The target is a NADAR domain-containing protein from Dictyostelia, possibly a single domain of it. Its binding site combines strands, nearby helices and connecting loops.

Target sequence: MSDDEHVINFYRPNEIPYGPFSNFSRHTVFYNNVLAKTSEHIFQAMKFEGTQHFNDVLNTKTPGDSAKMGRDRKRPLRKDWEGVKDELMYEICLAKFSQHKDIQKILLETGDATLVEHTGNDSYWGDGGDGSGRNQLGKTLMRVRETIKNNIKN

The binder is a 119-residue nanobody that starts as: EVQLVESGGGLVQPGRSLTLSCAASGFDFGGEQMGWYRQAPGKQRELVAAIRGDVTGYADSVKGRFTISRDNAKNSIYLQMNSLRPEDTALYYCARMPMGTRSGGIDVWGQGTQVTVSS

Predicted starting complex, target first:
Amino acid sequence: MSDDEHVINFYRPNEIPYGPFSNFSRHTVFYNNVLAKTSEHIFQAMKFEGTQHFNDVLNTKTPGDSAKMGRDRKRPLRKDWEGVKDELMYEICLAKFSQHKDIQKILLETGDATLVEHTGNDSYWGDGGDGSGRNQLGKTLMRVRETIKNNIKN
Amino acid sequence: EVQLVESGGGLVQPGRSLTLSCAASGFDFGGEQMGWYRQAPGKQRELVAAIRGDVTGYADSVKGRFTISRDNAKNSIYLQMNSLRPEDTALYYCARMPMGTRSGGIDVWGQGTQVTVSS
Repeated sequence: MSDDEHVINFYRPNEIPYGPFSNFSRHTVFYNNVLAKTSEHIFQAMKFEGTQHFNDVLNTKTPGDSAKMGRDRKRPLRKDWEGVKDELMYEICLAKFSQHKDIQKILLETGDATLVEHTGNDSYWGDGGDGSGRNQLGKTLMRVRETIKNNIKN
Repeated sequence: EVQLVESGGGLVQPGRSLTLSCAASGFDFGGEQMGWYRQAPGKQRELVAAIRGDVTGYADSVKGRFTISRDNAKNSIYLQMNSLRPEDTALYYCARMPMGTRSGGIDVWGQGTQVTVSS
């Protein structure tokens, strides 16, 4: 039995114990001096950094509302979005998991397991449901896990 | 002209409580993010707590002991500091975060109010 060959699927923010891996989980994030209700709020707001839409997205009631605003193309994206989005997700998730010790523990306890956002709804951030997706959020969380391991203090 | 004025600092014994106030003038408290920062001797200024609307956030070192709140009618924020420790000794600053533009720094700082916790 290989201790290194474990896959952890996550998706819904209310699942136990891995719901906190969702950007929809109710964990406030302080990122680059901005206080956000969830990592989803700040991630979607960063699409519009430098415009009035940044605040509109941050001030939505739910992370679902922030995502809906972030998809609405009436609001022009920053020109460099596709070039920066992966690193922004990493920085935001690093902030989230550094700032909440309870979910930091959950993340570290996954050891070396492969983390997969398992959903048919997203092939970039998730696995596309059938494993064909890029699983970029899972890759991001594994990167965050390694950074925190290297920095860890109990 | 935008100003932030802190008050309420002082010398207190460990385990005691203190309330800091920050009165703002020159802008409305609507959508602004406000925060408390502190600087201990020889250290960099660090976040203590922030508030934006109903959302609050705290540094790990103060969670469960400190509470940030706001009163829009008085254009003020407060920091209730309970169970004070010697390591809370610092100059405490009220700060305003710029809205809607580039992420980053504080655009307005108060002058600071000294909190000293000693036996």

All structures and binding effects described here come from prediction rather than measurement. Residues are numbered sequentially along each chain, not by an antibody scheme. Each step modifies the best design so far, called the reference.

## Step 1: R52Y

Is R52Y likely to harm binding? Yes, the predicted loss is large. In CDR2, Arg52 hydrogen-bonds to the target's Asn59 and Leu35 backbone. Tyrosine probably cannot reproduce that long, flexible reach, though the variant yields no reliable pose to inspect.

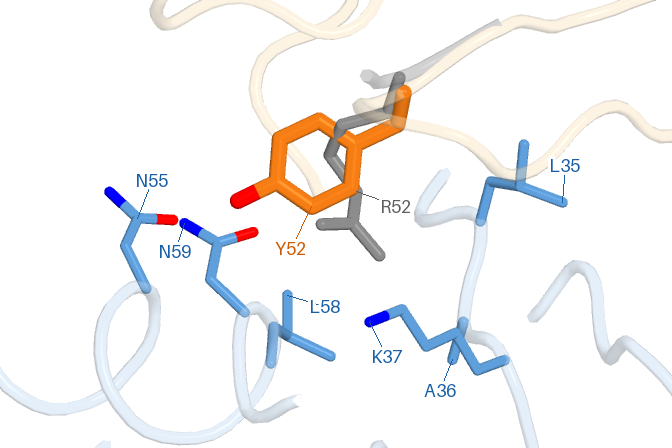
R52Y laid onto the reference pose near target Leu35 and Asn59, with the old side chain gray, the new one orange and target residues blue. In every panel, a dashed line is a polar contact in that particular model; some don't hold up in repeat predictions, and the text doesn't count them.

## Step 2: Q33L

How does Q33L fare against the reference? It is predicted to fare far worse. In CDR1, Gln33 hydrogen-bonds to the backbone of target Asn33 and Leu35. Leucine still rests against Leu35 but has no amide to make those bonds, which likely explains the drop.

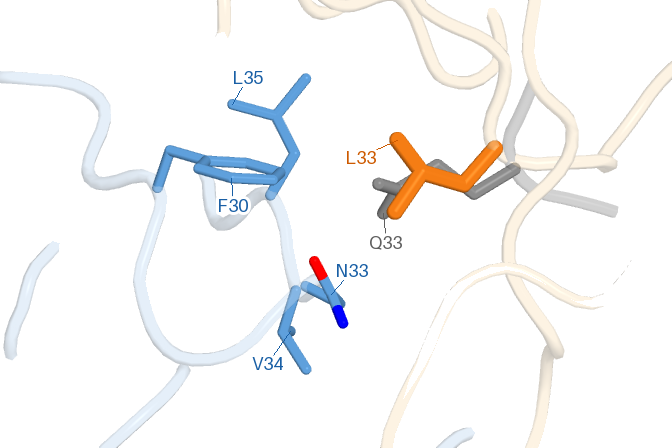
Q33L beside target Phe30, Asn33, Val34 and Leu35.

## Step 3: M99L

Is binding preserved, improved or reduced following M99L? Predicted binding improves. In CDR3, Met99 only grazes target Asn55, whereas leucine settles against target Val34. Several neighboring contacts also shift, but this hydrophobic pairing is a plausible source of the gain. M99L enters the reference.

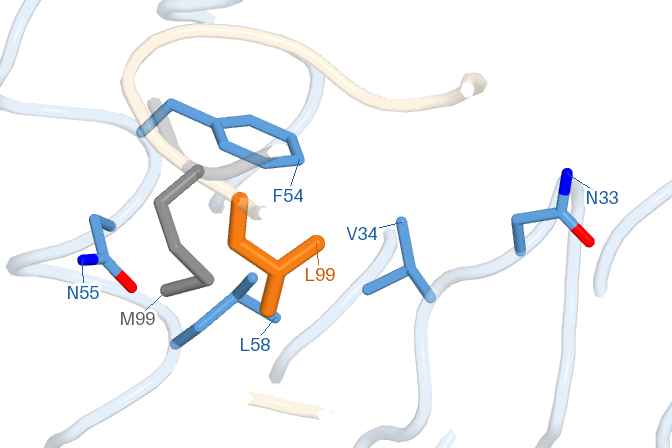
M99L near target Val34, Asn55 and Leu58.

## Step 4: R102K+G104P

Does binding get better or worse with R102K+G104P? Most likely neither, according to the prediction. In CDR3, Lys102 gives up arginine's contacts with target Glu49 and Gly50. Pro104 loses glycine's backbone hydrogen bonds to target Asn32 and Asn33, and other bonds disappear too. Binder Arg52 gains contact with target Leu58, but the contacts do not explain why the losses cost so little. The reference stays.

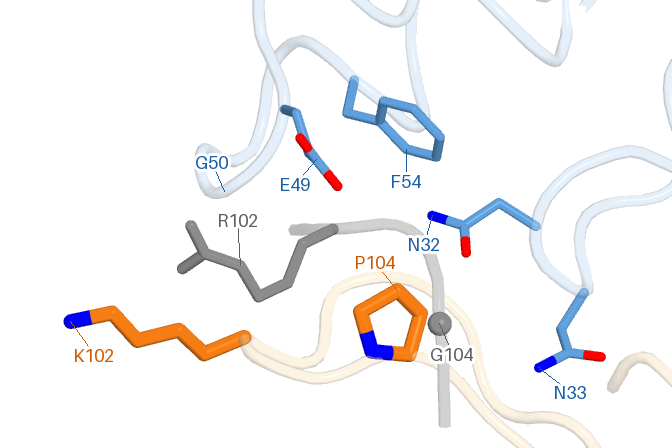
R102K+G104P near target Asn32, Asn33, Glu49 and Gly50.

## Step 5: V55L

Is V55L likely to be harmful? No, it is predicted to help. In CDR2, Val55 touches target Leu35 and Lys37. Leucine keeps both and adds target Thr28 and Ala36, suggesting that its extra length covers this surface better. The substitution is carried forward.

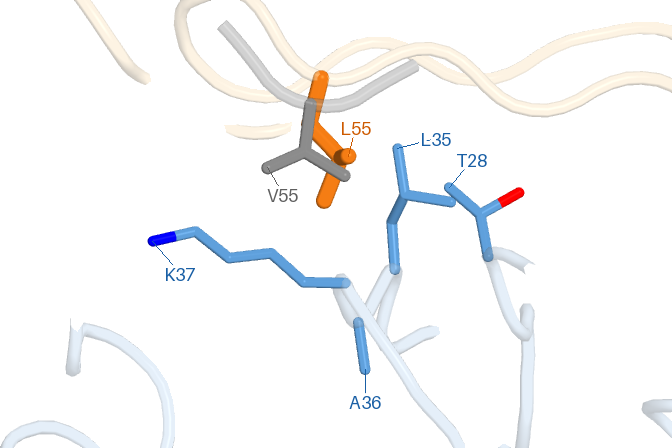
V55L beside target Thr28, Leu35, Ala36 and Lys37.

## Step 6: Q33Y+Y58S

How does Q33Y+Y58S compare with the reference? Its computed binding is far worse, and no dependable pose emerges. The variant replaces both the hydrogen-bonding Gln33 and CDR2's Tyr58, which only brushes target Gln99. Step 2 makes the loss of glutamine a reasonable suspect, but the two effects cannot be separated here.

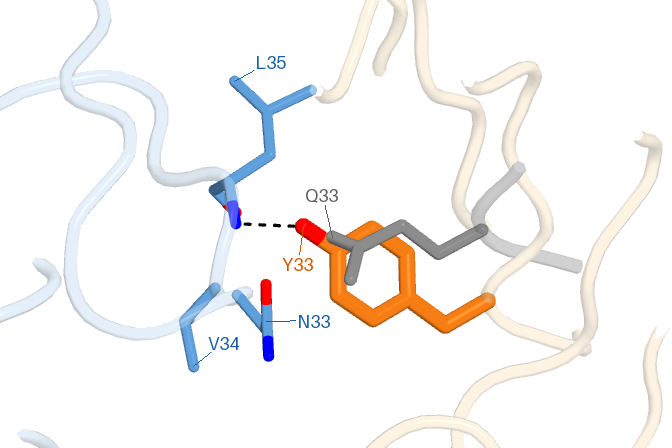
Q33Y near target Asn33, Val34 and Leu35.

## Step 7: G57I+R102G

Does G57I+R102G preserve, improve or reduce binding? It improves predicted binding. In CDR2, Gly57 scarcely reaches the target, while isoleucine lies against target Phe30 and Leu35. Gly102 trades arginine's contacts with target Glu49 and Gly50 for a backbone hydrogen bond to target Asn32.

Elsewhere, binder Gly100 gains a bond to target Asn55, while binder Tyr37 loses one to target Asn33 and Leu55 leaves target Thr28. Better hydrophobic coverage, a more pliable CDR3 or both could be responsible. Both substitutions join the reference.

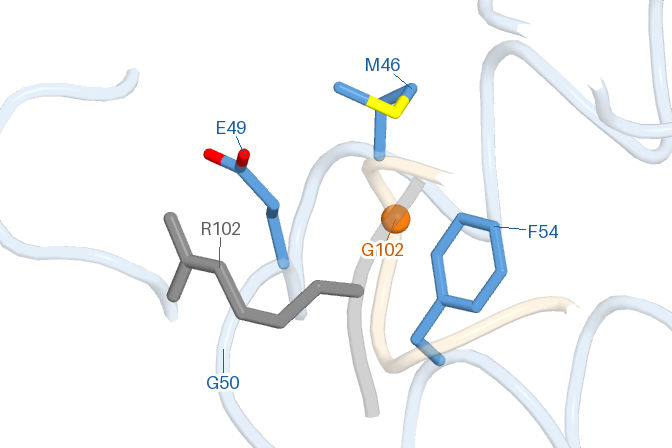
R102G near target Met46, Glu49, Gly50 and Phe54.

## Step 8: Q33M

Is binding better or worse with Q33M? Much worse, the prediction says. Methionine resembles glutamine in size and flexibility but cannot replace its hydrogen bonds to the target backbone. With no trustworthy pose, that explanation remains an inference.

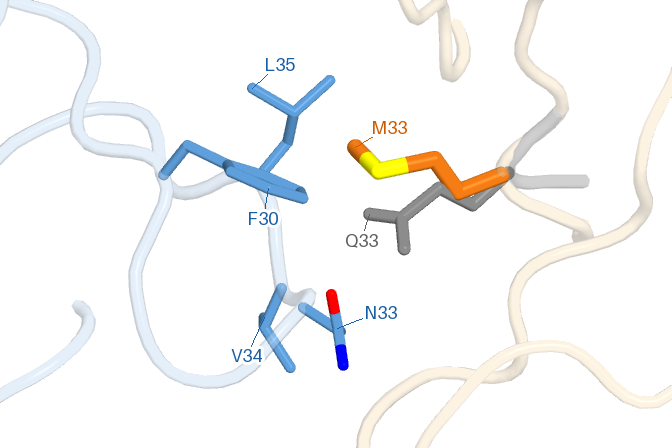
Q33M laid onto the reference pose near target Asn33, Val34 and Leu35.

## Step 9: T101Y

Is T101Y likely to hurt binding? No, it is predicted to be neutral. Like threonine, tyrosine at this CDR3 position contacts target Gly50 and Thr51 and bonds backbone to backbone with Gly50. It adds contacts with target Gln52 and Asn55, including a hydrogen bond to Gln52. However, binder Gly100 and Gly104 each lose a bond, perhaps offsetting the gains. The reference keeps threonine.

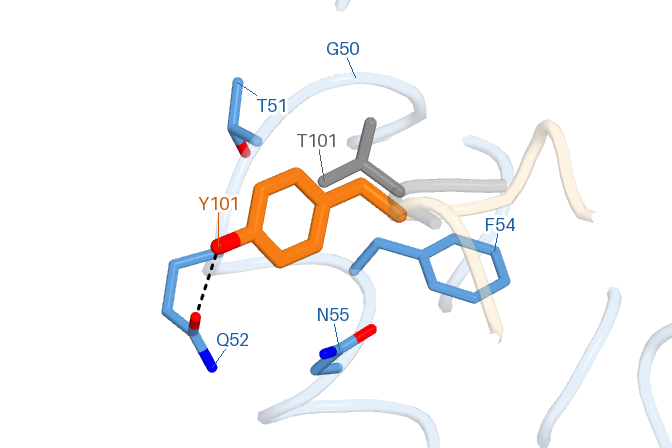
T101Y beside target Gly50, Thr51, Gln52 and Asn55.

## Step 10: L99V

How does L99V fare against the reference? About equally, in the model. Valine touches target Val34 just as leucine does, so either branched hydrophobic side chain seems sufficient. Leu99 stays.

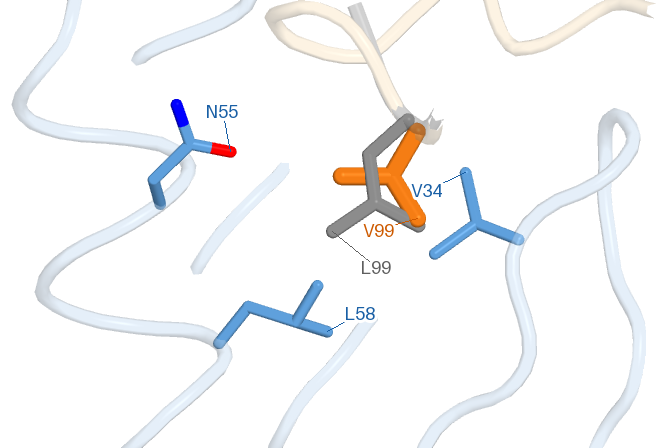
L99V near target Val34, Asn55 and Leu58.

## Step 11: R52N

Is binding preserved, improved or reduced after R52N? Predicted binding is sharply reduced. Asparagine retains the packing and backbone hydrogen bond at target Leu35, but loses arginine's contact with target Leu58 and its bond to Asn59. It appears too short to bridge strand and helix.

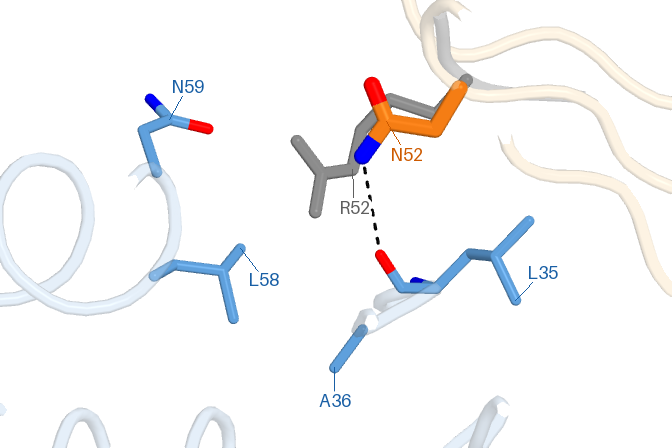
R52N near target Leu35, Leu58 and Asn59.

## Step 12: I57P

Does I57P make binding worse or better? It is expected to make it far worse. Proline keeps contact with target Leu35 but not Phe30, and binder Arg52 parts from target Leu58. Reduced hydrophobic coverage probably matters, and proline's ring may also strain the binder's backbone.

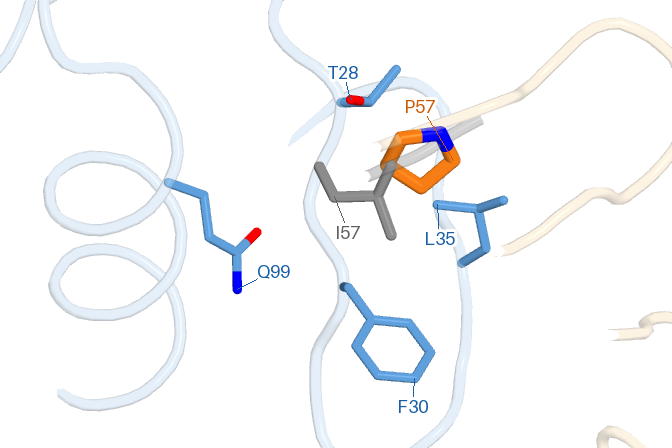
I57P near target Phe30 and Leu35.

## Step 13: T101L

Is T101L likely to be harmful? No, computed binding hardly changes. Leucine loses threonine's side-chain hydrogen bond to target Gly50, yet retains the bond between backbones and the packing against Gly50 and Thr51. The hydroxyl therefore looks dispensable. The reference is unchanged.

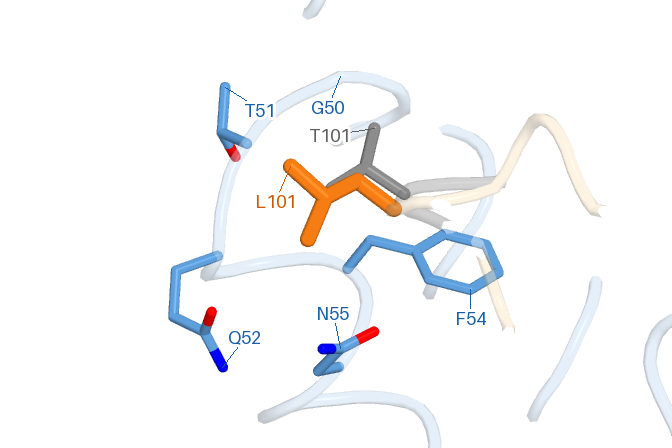
T101L beside target Gly50, Thr51 and Gln52.

## Step 14: T101Q

How does T101Q compare with the reference? It is predicted to bind about equally. Glutamine's side chain bonds to the backbone of target Thr51 instead of Gly50, while the main-chain bond and packing persist. All four residues seen at this position share those two features, which may explain its tolerance. Thr101 stays.

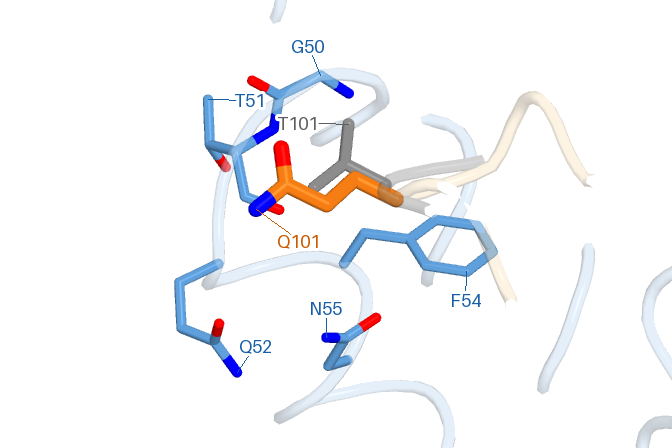
T101Q beside target Gly50, Thr51 and Gln52.

## Step 15: Q33V

Is binding preserved, improved or reduced with Q33V? Modelled binding is greatly reduced. Valine touches target Leu35 but cannot make glutamine's bonds to the target backbone. Binder Leu99 also leaves target Val34, and Gly104 loses its bond to target Asn32. New contacts elsewhere with target Phe30 and Asn33 apparently do not compensate.

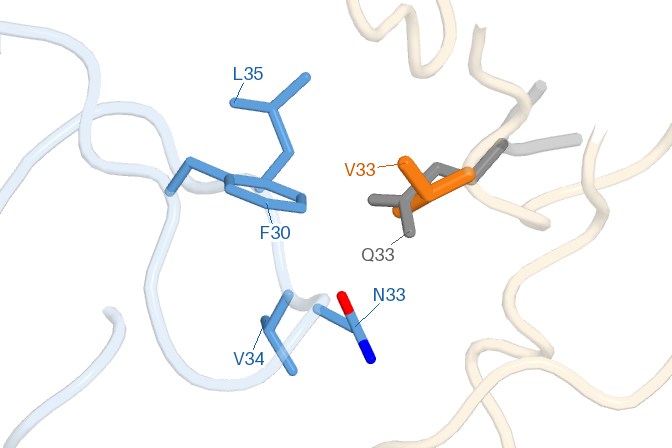
Q33V beside target Phe30, Asn33, Val34 and Leu35.

## What the predictions favor

The best design of the series carries V55L+G57I+M99L+R102G and is predicted to bind far better than the start.

Its sequence is: EVQLVESGGGLVQPGRSLTLSCAASGFDFGGEQMGWYRQAPGKQRELVAAIRGDLTIYADSVKGRFTISRDNAKNSIYLQMNSLRPEDTALYYCARMPLGTGSGGIDVWGQGTQVTVSS

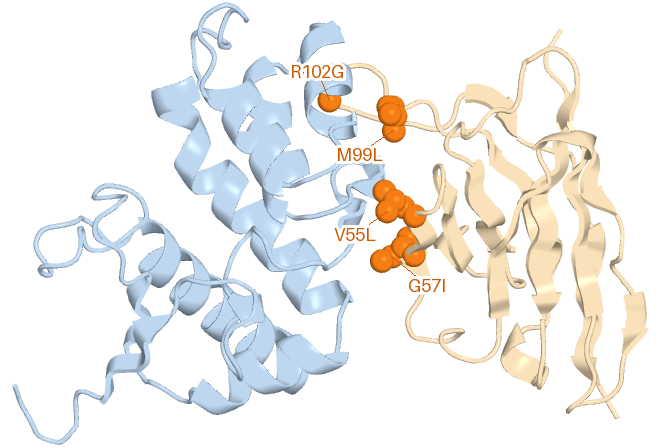
The final complex, with the target pale blue, the binder pale orange and side chains that differ from the start as orange spheres.

The predictions favor two polar anchors on the binder: Gln33, whose amide bonds to the target backbone, and Arg52, which spans from target Leu35 to Leu58 and Asn59. Around them they favor branched hydrophobic side chains: Leu55 over target Leu35 to Lys37, Ile57 against target Phe30 and Leu35, and leucine or valine at 99 against target Val34.

Binder residues 100, 101, 102 and 104 bond largely through their backbone, and position 101 accepts varied side chains. Binder Leu47 and Met97 also cover target Phe30, Asp60 forms a salt bridge with target Lys101, and Lys63 bonds to the target's Gln99 backbone, though no step tests these positions.

The changes to avoid, by these predictions, are hydrophobic replacements for Gln33, a shorter or aromatic side chain in place of Arg52, and proline at binder position 57.